Researcher: The target is the STY4528 family pathogenicity island replication protein from Enterobacteriaceae: MKSDDRLLFLSNPQQSVPKRLLLARNLSPREKFTWQLLRLHACDDGSGVFPSYNELQGWLSDQPESEKASRSTVSNALMMLRITRWLSLCQRLRDEQSGRITGNLYALHDAPLTHADACRMDS

The starting design is a 75-residue minibinder: MERDPFDRVFDSEDIAFNARRLVEELKAEVDDDPDHGFDLSSFSRYLRRLFPDPEEADRFIKEFEEVFEEARREQ

Modelled complex:
Amino acid sequence: MKSDDRLLFLSNPQQSVPKRLLLARNLSPREKFTWQLLRLHACDDGSGVFPSYNELQGWLSDQPESEKASRSTVSNALMMLRITRWLSLCQRLRDEQSGRITGNLYALHDAPLTHADACRMDS
Amino acid sequence: MERDPFDRVFDSEDIAFNARRLVEELKAEVDDDPDHGFDLSSFSRYLRRLFPDPEEADRFIKEFEEVFEEARREQ
Repeated sequence: MKSDDRLLFLSNPQQSVPKRLLLARNLSPREKFTWQLLRLHACDDGSGVFPSYNELQGWLSDQPESEKASRSTVSNALMMLRITRWLSLCQRLRDEQSGRITGNLYALHDAPLTHADACRMDS
Repeated sequence: MERDPFDRVFDSEDIAFNARRLVEELKAEVDDDPDHGFDLSSFSRYLRRLFPDPEEADRFIKEFEEVFEEARREQ
């Protein structure tokens, strides 16, 4: 992820870990843990900072004191959360002066986004 | 609850929609971030877990790969 990526939590802020996440059969424990790492950094106002690949590589390691997970391990965990609709790309962030994309805004969900909701987000 | 709300999230229409949306987003994200770790071959192995039936998994992965290849050609 780019260093300027932001992370929004669009759900009830009092719920820490959904039962549906923990019991999901289509996610591995690593992917469920990745959701929780993202939850720690997400804010309901969108000011949360998405963790870097380097940070996630450290936290997702099986031996964190001596090894980092591979970049593809991190990517796969994030992509599994996205294809199952636990995590969504909401918006690409643009610098008004240059018109360039400076980062992305992602939303973390406490339940998979429904098909209808996903269609509405498609601009 | 008799039905896991996640059981049918990946029927054929949902698979195509999710795959196309994800692939289009990934192209832009990889372009923006040279440190991006996405690898289609590696990710395909993860996709198998979405389906208990190996034949469904094979069809899904094939469809995902086709959407990815199609999107790449349109550039």

What does the site look like?

Modeller: Every statement about binding here comes from a prediction, with structures and outcomes alike computed rather than measured. Binder L22, L26, F43, Y46 and L50 cover a hydrophobic patch formed by target M79, M80 and I83. Around it, the binder's first helix makes salt bridges to target R82, R85 and R92. Each round starts from the best design so far, the parent sequence, and its substitutions carry forward only if predicted affinity rises.

Researcher: What comes of F to Q at position 6, R to Y at 21 and F to I at 38?

Modeller: Predicted affinity is lower. Loop residue 6 leaves target R20 and A24, while positions 21 and 38 lose hydrogen bonds to target A118 and S75, respectively. Any of these losses could contribute.

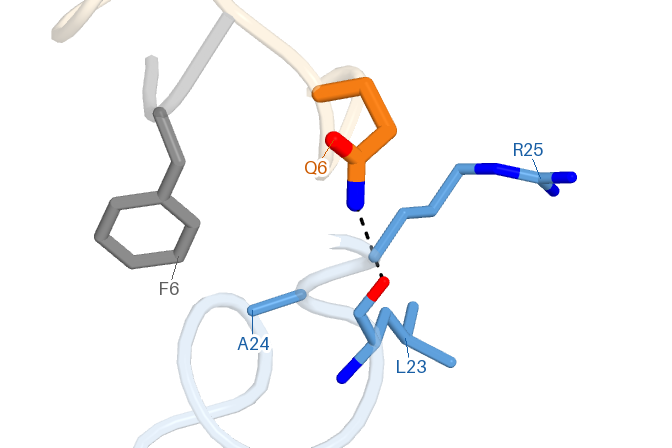
F to Q at position 6 near target L23, A24 and R25, with the old binder overlaid on the new pose, the old side chain gray, the new orange and target residues blue. Here and below, any dashes link polar atoms that lie close in one sampled model; only those that persist from model to model count as bonds in the text.

Researcher: And D to E at position 32 with H to W at 36?

Modeller: The pair lowers predicted affinity. Binder E32 keeps the salt bridge to target R92. In the following loop, W36 rests against target M79, but positions 36 and 37 both lose hydrogen bonds to target Y53, apparently a poor trade.

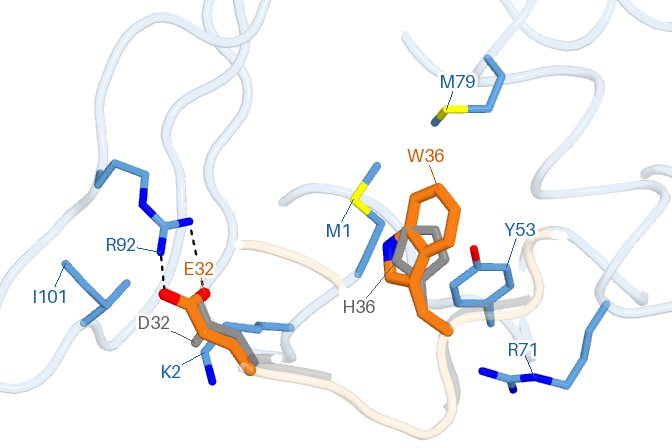
D to E at position 32 and H to W at 36, with target K2, Y53, M79 and R92.

Researcher: What about D to E at position 35, S to Q at 42 and F to V at 43?

Modeller: Predicted affinity is much lower, and the binder cannot be placed reliably. In the parent's second helix, S42 hydrogen-bonds to target N76, and F43 covers target N76, M79 and M80. Valine may be too small for that job.

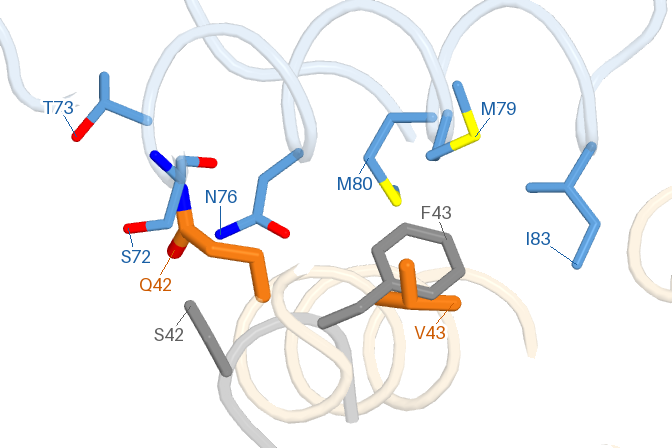
F to V at position 43 and S to Q at 42, overlaid on the parent's pose beside target N76, M79 and M80.

Researcher: How do L to E at position 47 and F to Y at 64 fare?

Modeller: They give lower predicted affinity. Neither position has much target contact before or after, so the effect may be indirect, with added polarity disturbing how the binder's helices pack.

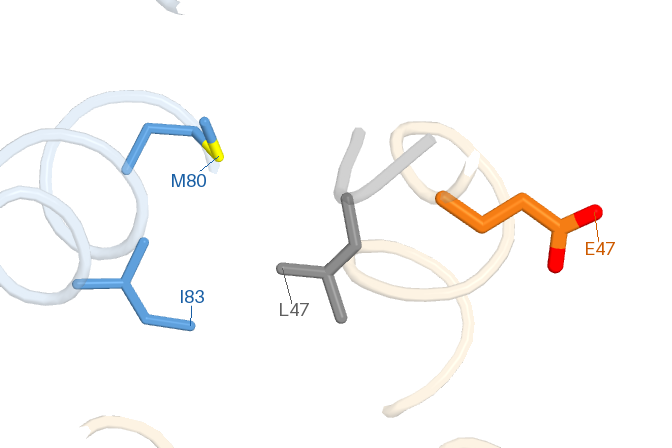
L to E at position 47, with target M80 and I83.

Researcher: Take E to L at position 25 with L to Q at 50.

Modeller: Predicted affinity falls sharply, leaving no dependable model of the complex. Leucine cannot reproduce binder E25's salt bridge to target R82, and polar glutamine replaces a side chain lying against target M80 and I83. Either could be costly.

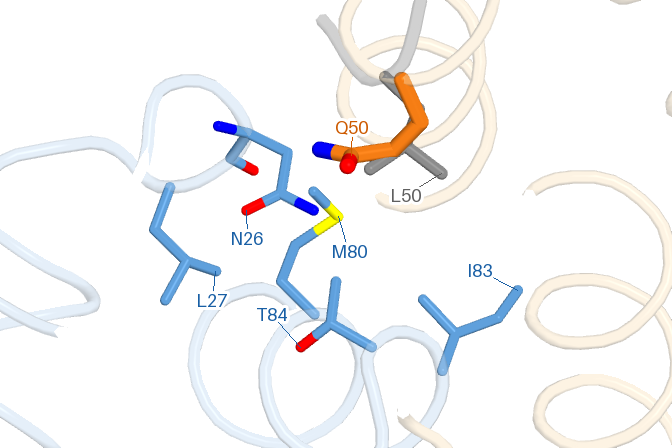
L to Q at position 50, overlaid on the parent's pose near target M80 and I83.

Researcher: What happens with L to Y at position 26, R to K at 49 and F to Y at 60?

Modeller: Predicted affinity is far lower, and the binding geometry is uncertain. Tyrosine might crowd target M79, which binder L26 touches, while lysine might reach target E31 less well than arginine does.

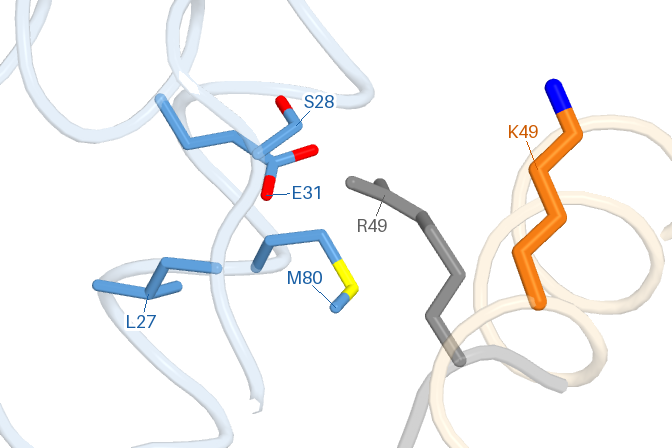
R to K at position 49, overlaid on the parent's pose near target S28 and E31.

Researcher: And D to E at position 14 with F to Y at 17?

Modeller: Predicted affinity is higher, so both enter the parent sequence. On the first helix, Y17 keeps ring contacts with target H115 and C119 and adds a hydrogen bond to target D122. That may offset position 14 losing its salt bridge to target R85, though neither substitution is tested alone.

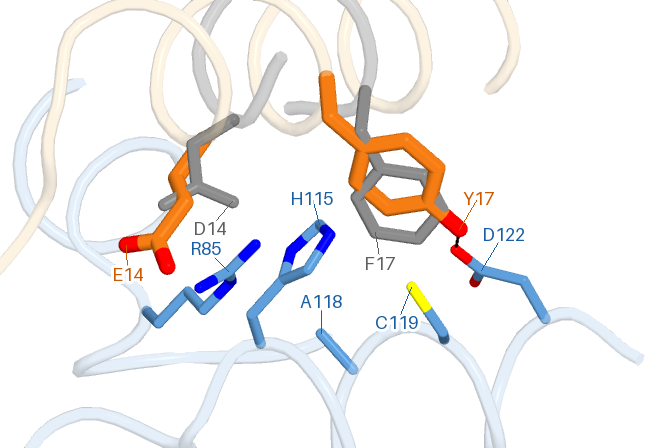
D to E at position 14 and F to Y at 17, with target R85, H115, C119 and D122.

Researcher: What about D to T at position 4 and E to I at 25?

Modeller: These make predicted affinity much lower, with no reliable placement. Binder D4 has no lasting target contact, so suspicion falls on removing the acid that pairs with target R82.

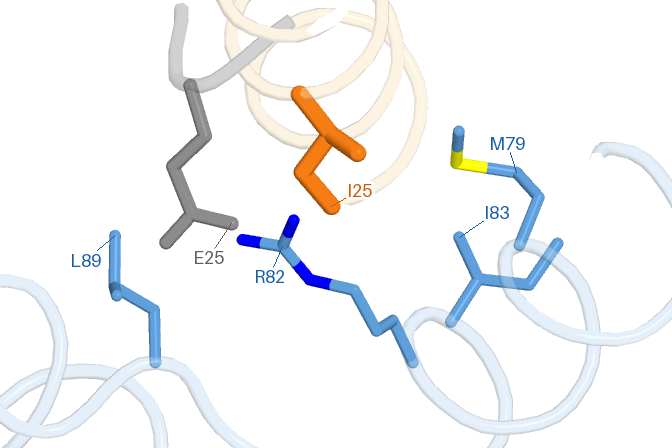
E to I at position 25, with target R82 and L89.

Researcher: Consider F to D at position 6, R to L at 8 and Y to D at 46.

Modeller: Predicted affinity rises, and all three are kept. The contacts do not readily explain it: position 6 loses its packing, and D46, still touching target M80, sits near the like charge of target E31. Binder L50 does gain contact with target N26 and T84.

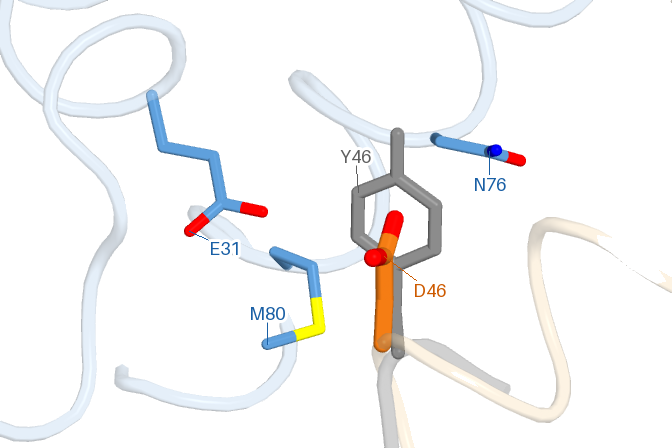
Y to D at position 46, with target E31, N76 and M80.

Researcher: What follows from H to I at position 36 and L to A at 50?

Modeller: Higher predicted affinity, making this the parent sequence. Position 36 gives up a hydrogen bond to target Y53, and alanine only grazes the surface leucine covered around target M80 and I83. The binder may settle differently, since its A28 backbone gains a hydrogen bond to target R92.

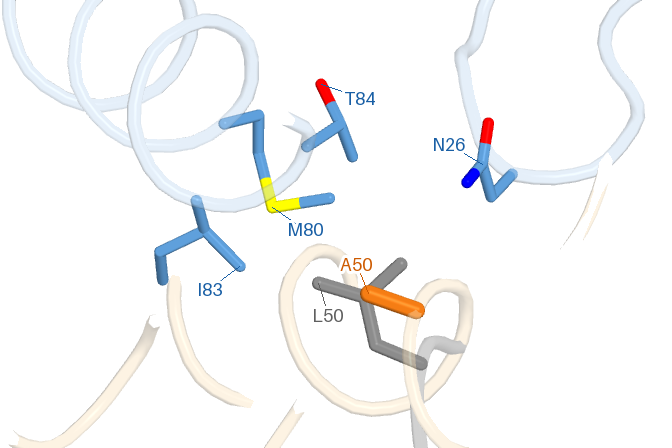
L to A at position 50, with target N26, M80, I83 and T84.

Researcher: And A to Q at position 28 with R to L at 49?

Modeller: Predicted affinity drops. That backbone bond to target R92 disappears, as do binder R49's salt bridge to target E31 and hydrogen bond to target N26. A leucine side chain can supply neither.

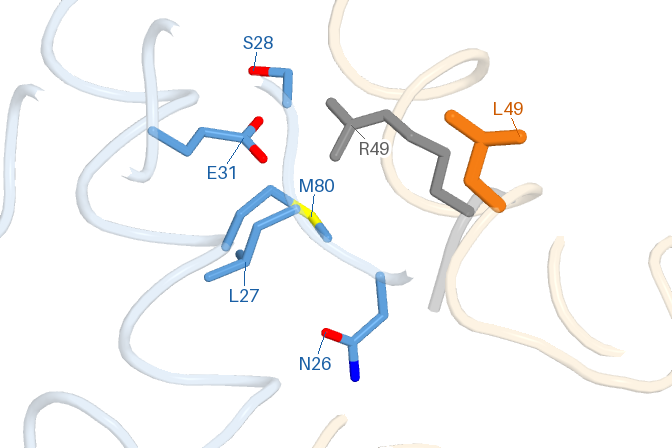
R to L at position 49, with target N26, S28 and E31.

Researcher: How about D to E at position 6, I to V at 15 and Y to K at 17?

Modeller: Predicted affinity is much lower. The shorter V15 scarcely reaches target I83, and K17 loses the tyrosine's contacts with target H115, C119 and D122. A positive charge seems no replacement for the ring, despite the nearby acid.

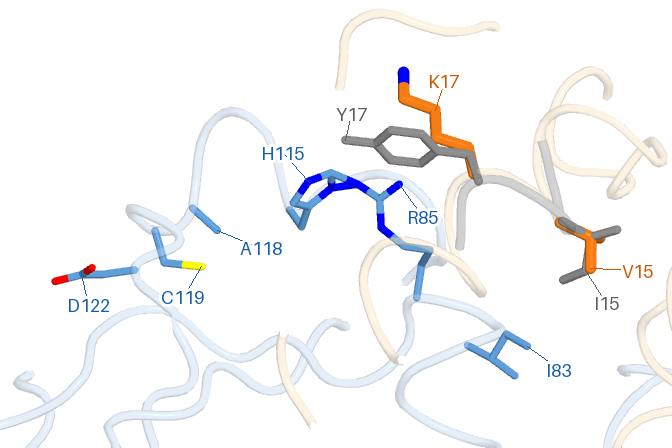
I to V at position 15 and Y to K at 17, with target I83, H115, C119 and D122.

Researcher: What do Y to L at position 17 and E to M at 25 do?

Modeller: They lower predicted affinity greatly, and the binder shifts. Its L17 holds no steady contact, while M25 touches target M79 and R82 without the salt bridge. Hydrophobicity alone appears insufficient.

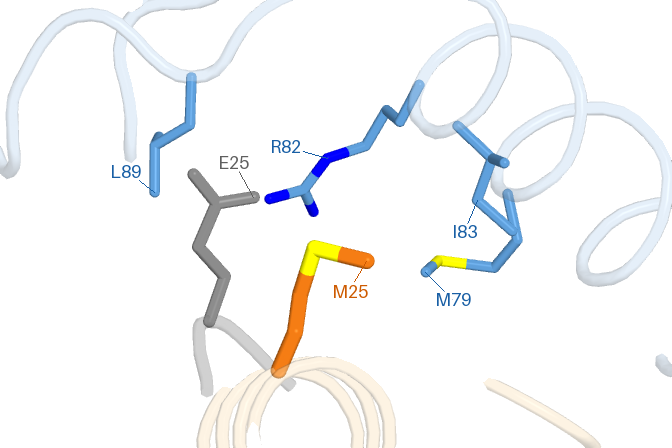
E to M at position 25, with target M79, R82 and L89.

Researcher: Take E to D at position 14 with F to Y at 43.

Modeller: Predicted affinity is far lower. Binder D14 regains a hydrogen bond to target H115, but Y43 loses contact with target M80. Since aspartate merely restores the starting residue, a hydroxyl against the hydrophobic patch is the likelier cause.

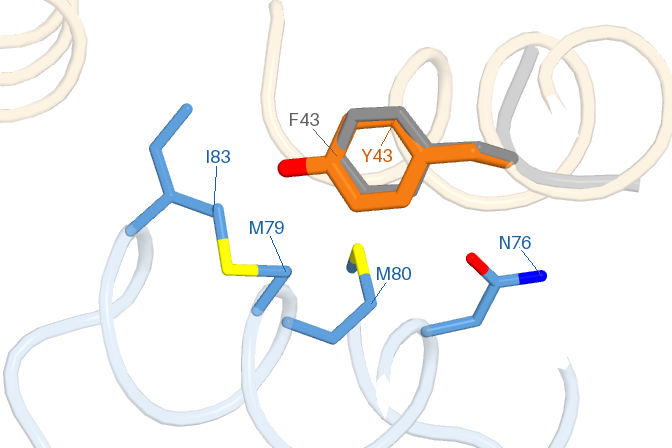
F to Y at position 43, with target N76, M79 and M80.

Researcher: And N to Y at position 18, E to S at 29 and F to W at 43?

Modeller: There is a large fall in predicted affinity, and the pose changes. Position 18 loses hydrogen bonds to target I83 and R85, position 29 loses its polar links to target R82 and Y106, and W43 leaves both target methionines. Their effects cannot be separated.

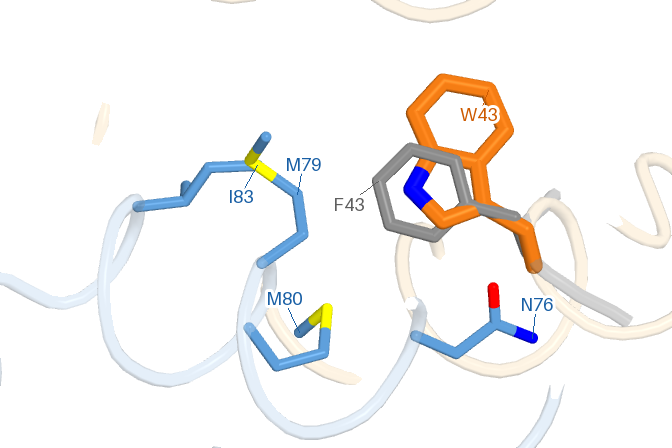
F to W at position 43, with target N76, M79 and M80.

Researcher: What about L to W at position 26, D to Y at 32 and I to W at 36?

Modeller: Predicted affinity ends up much lower. Binder Y32 and W36 gain hydrogen bonds to target D5 and Y53, respectively, while W26 only brushes target M79. The salt bridge to target R92 goes, as does packing by binder F10 and I15, which may outweigh the gains.

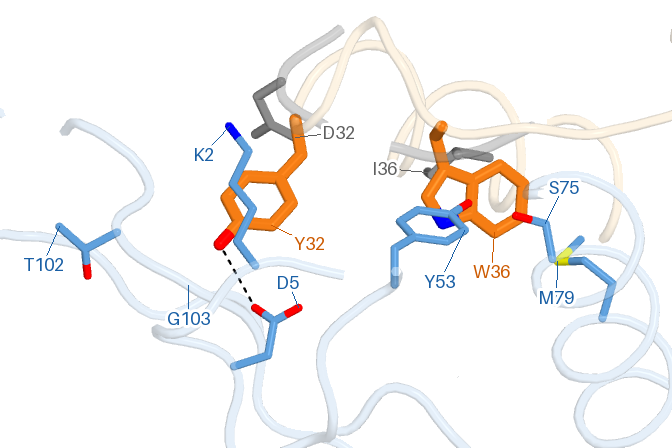
D to Y at position 32 and I to W at 36, with target K2, D5, Y53 and M79.

Researcher: How do D to T at position 6, L to I at 8 and D to Y at 46 fare?

Modeller: Predicted affinity is far lower. The loop gains contacts with target L23, N26 and P112, and Y46 lies against target M80 and I83. However, binder S42 and F43 both let go of target N76, suggesting a less well seated second helix.

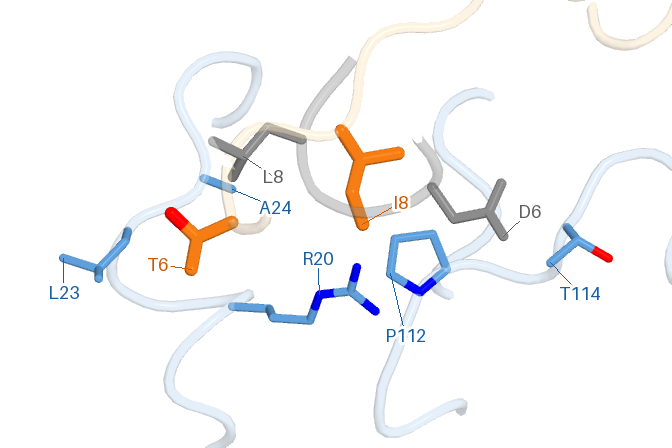
D to T at position 6 and L to I at 8, with target R20, L23 and P112.

Researcher: Which design is best overall?

Modeller: The one carrying D6, L8, E14, Y17, I36, D46 and A50, with a confidently modelled interface and much higher predicted affinity than the start: MERDPDDLVFDSEEIAYNARRLVEELKAEVDDDPDIGFDLSSFSRDLRRAFPDPEEADRFIKEFEEVFEEARREQ

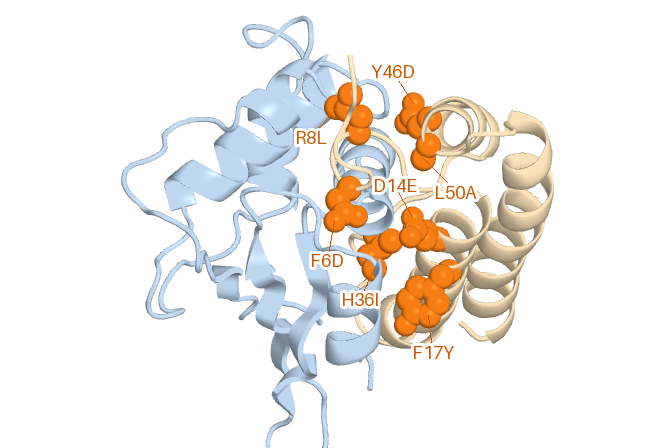
The final complex, with the target pale blue, the binder pale orange and side chains that differ from the start as orange spheres.

Researcher: What does this target want from a binder?

Modeller: Substitutions come in groups, so single-position preferences are inferences. The predictions favor a hydrophobic center, with binder I15, L22 and F43 over target M79, M80 and I83. Around it they favor matched polar groups: acids at 25 and 29 for target R82, an acid at 32 for target R92, asparagine at 18 for target I83 and R85, serine at 42 for target N76, and arginine at 49 for target E31. Position 17 suits an aromatic ring, with tyrosine also reaching target D122, while 36 and 50 need little direct contact.

The predictions argue against hydrophobic residues at 25, resizing or adding a hydroxyl to the phenylalanine at 43, and introducing bulky rings that gain contacts at the expense of existing salt bridges and hydrogen bonds.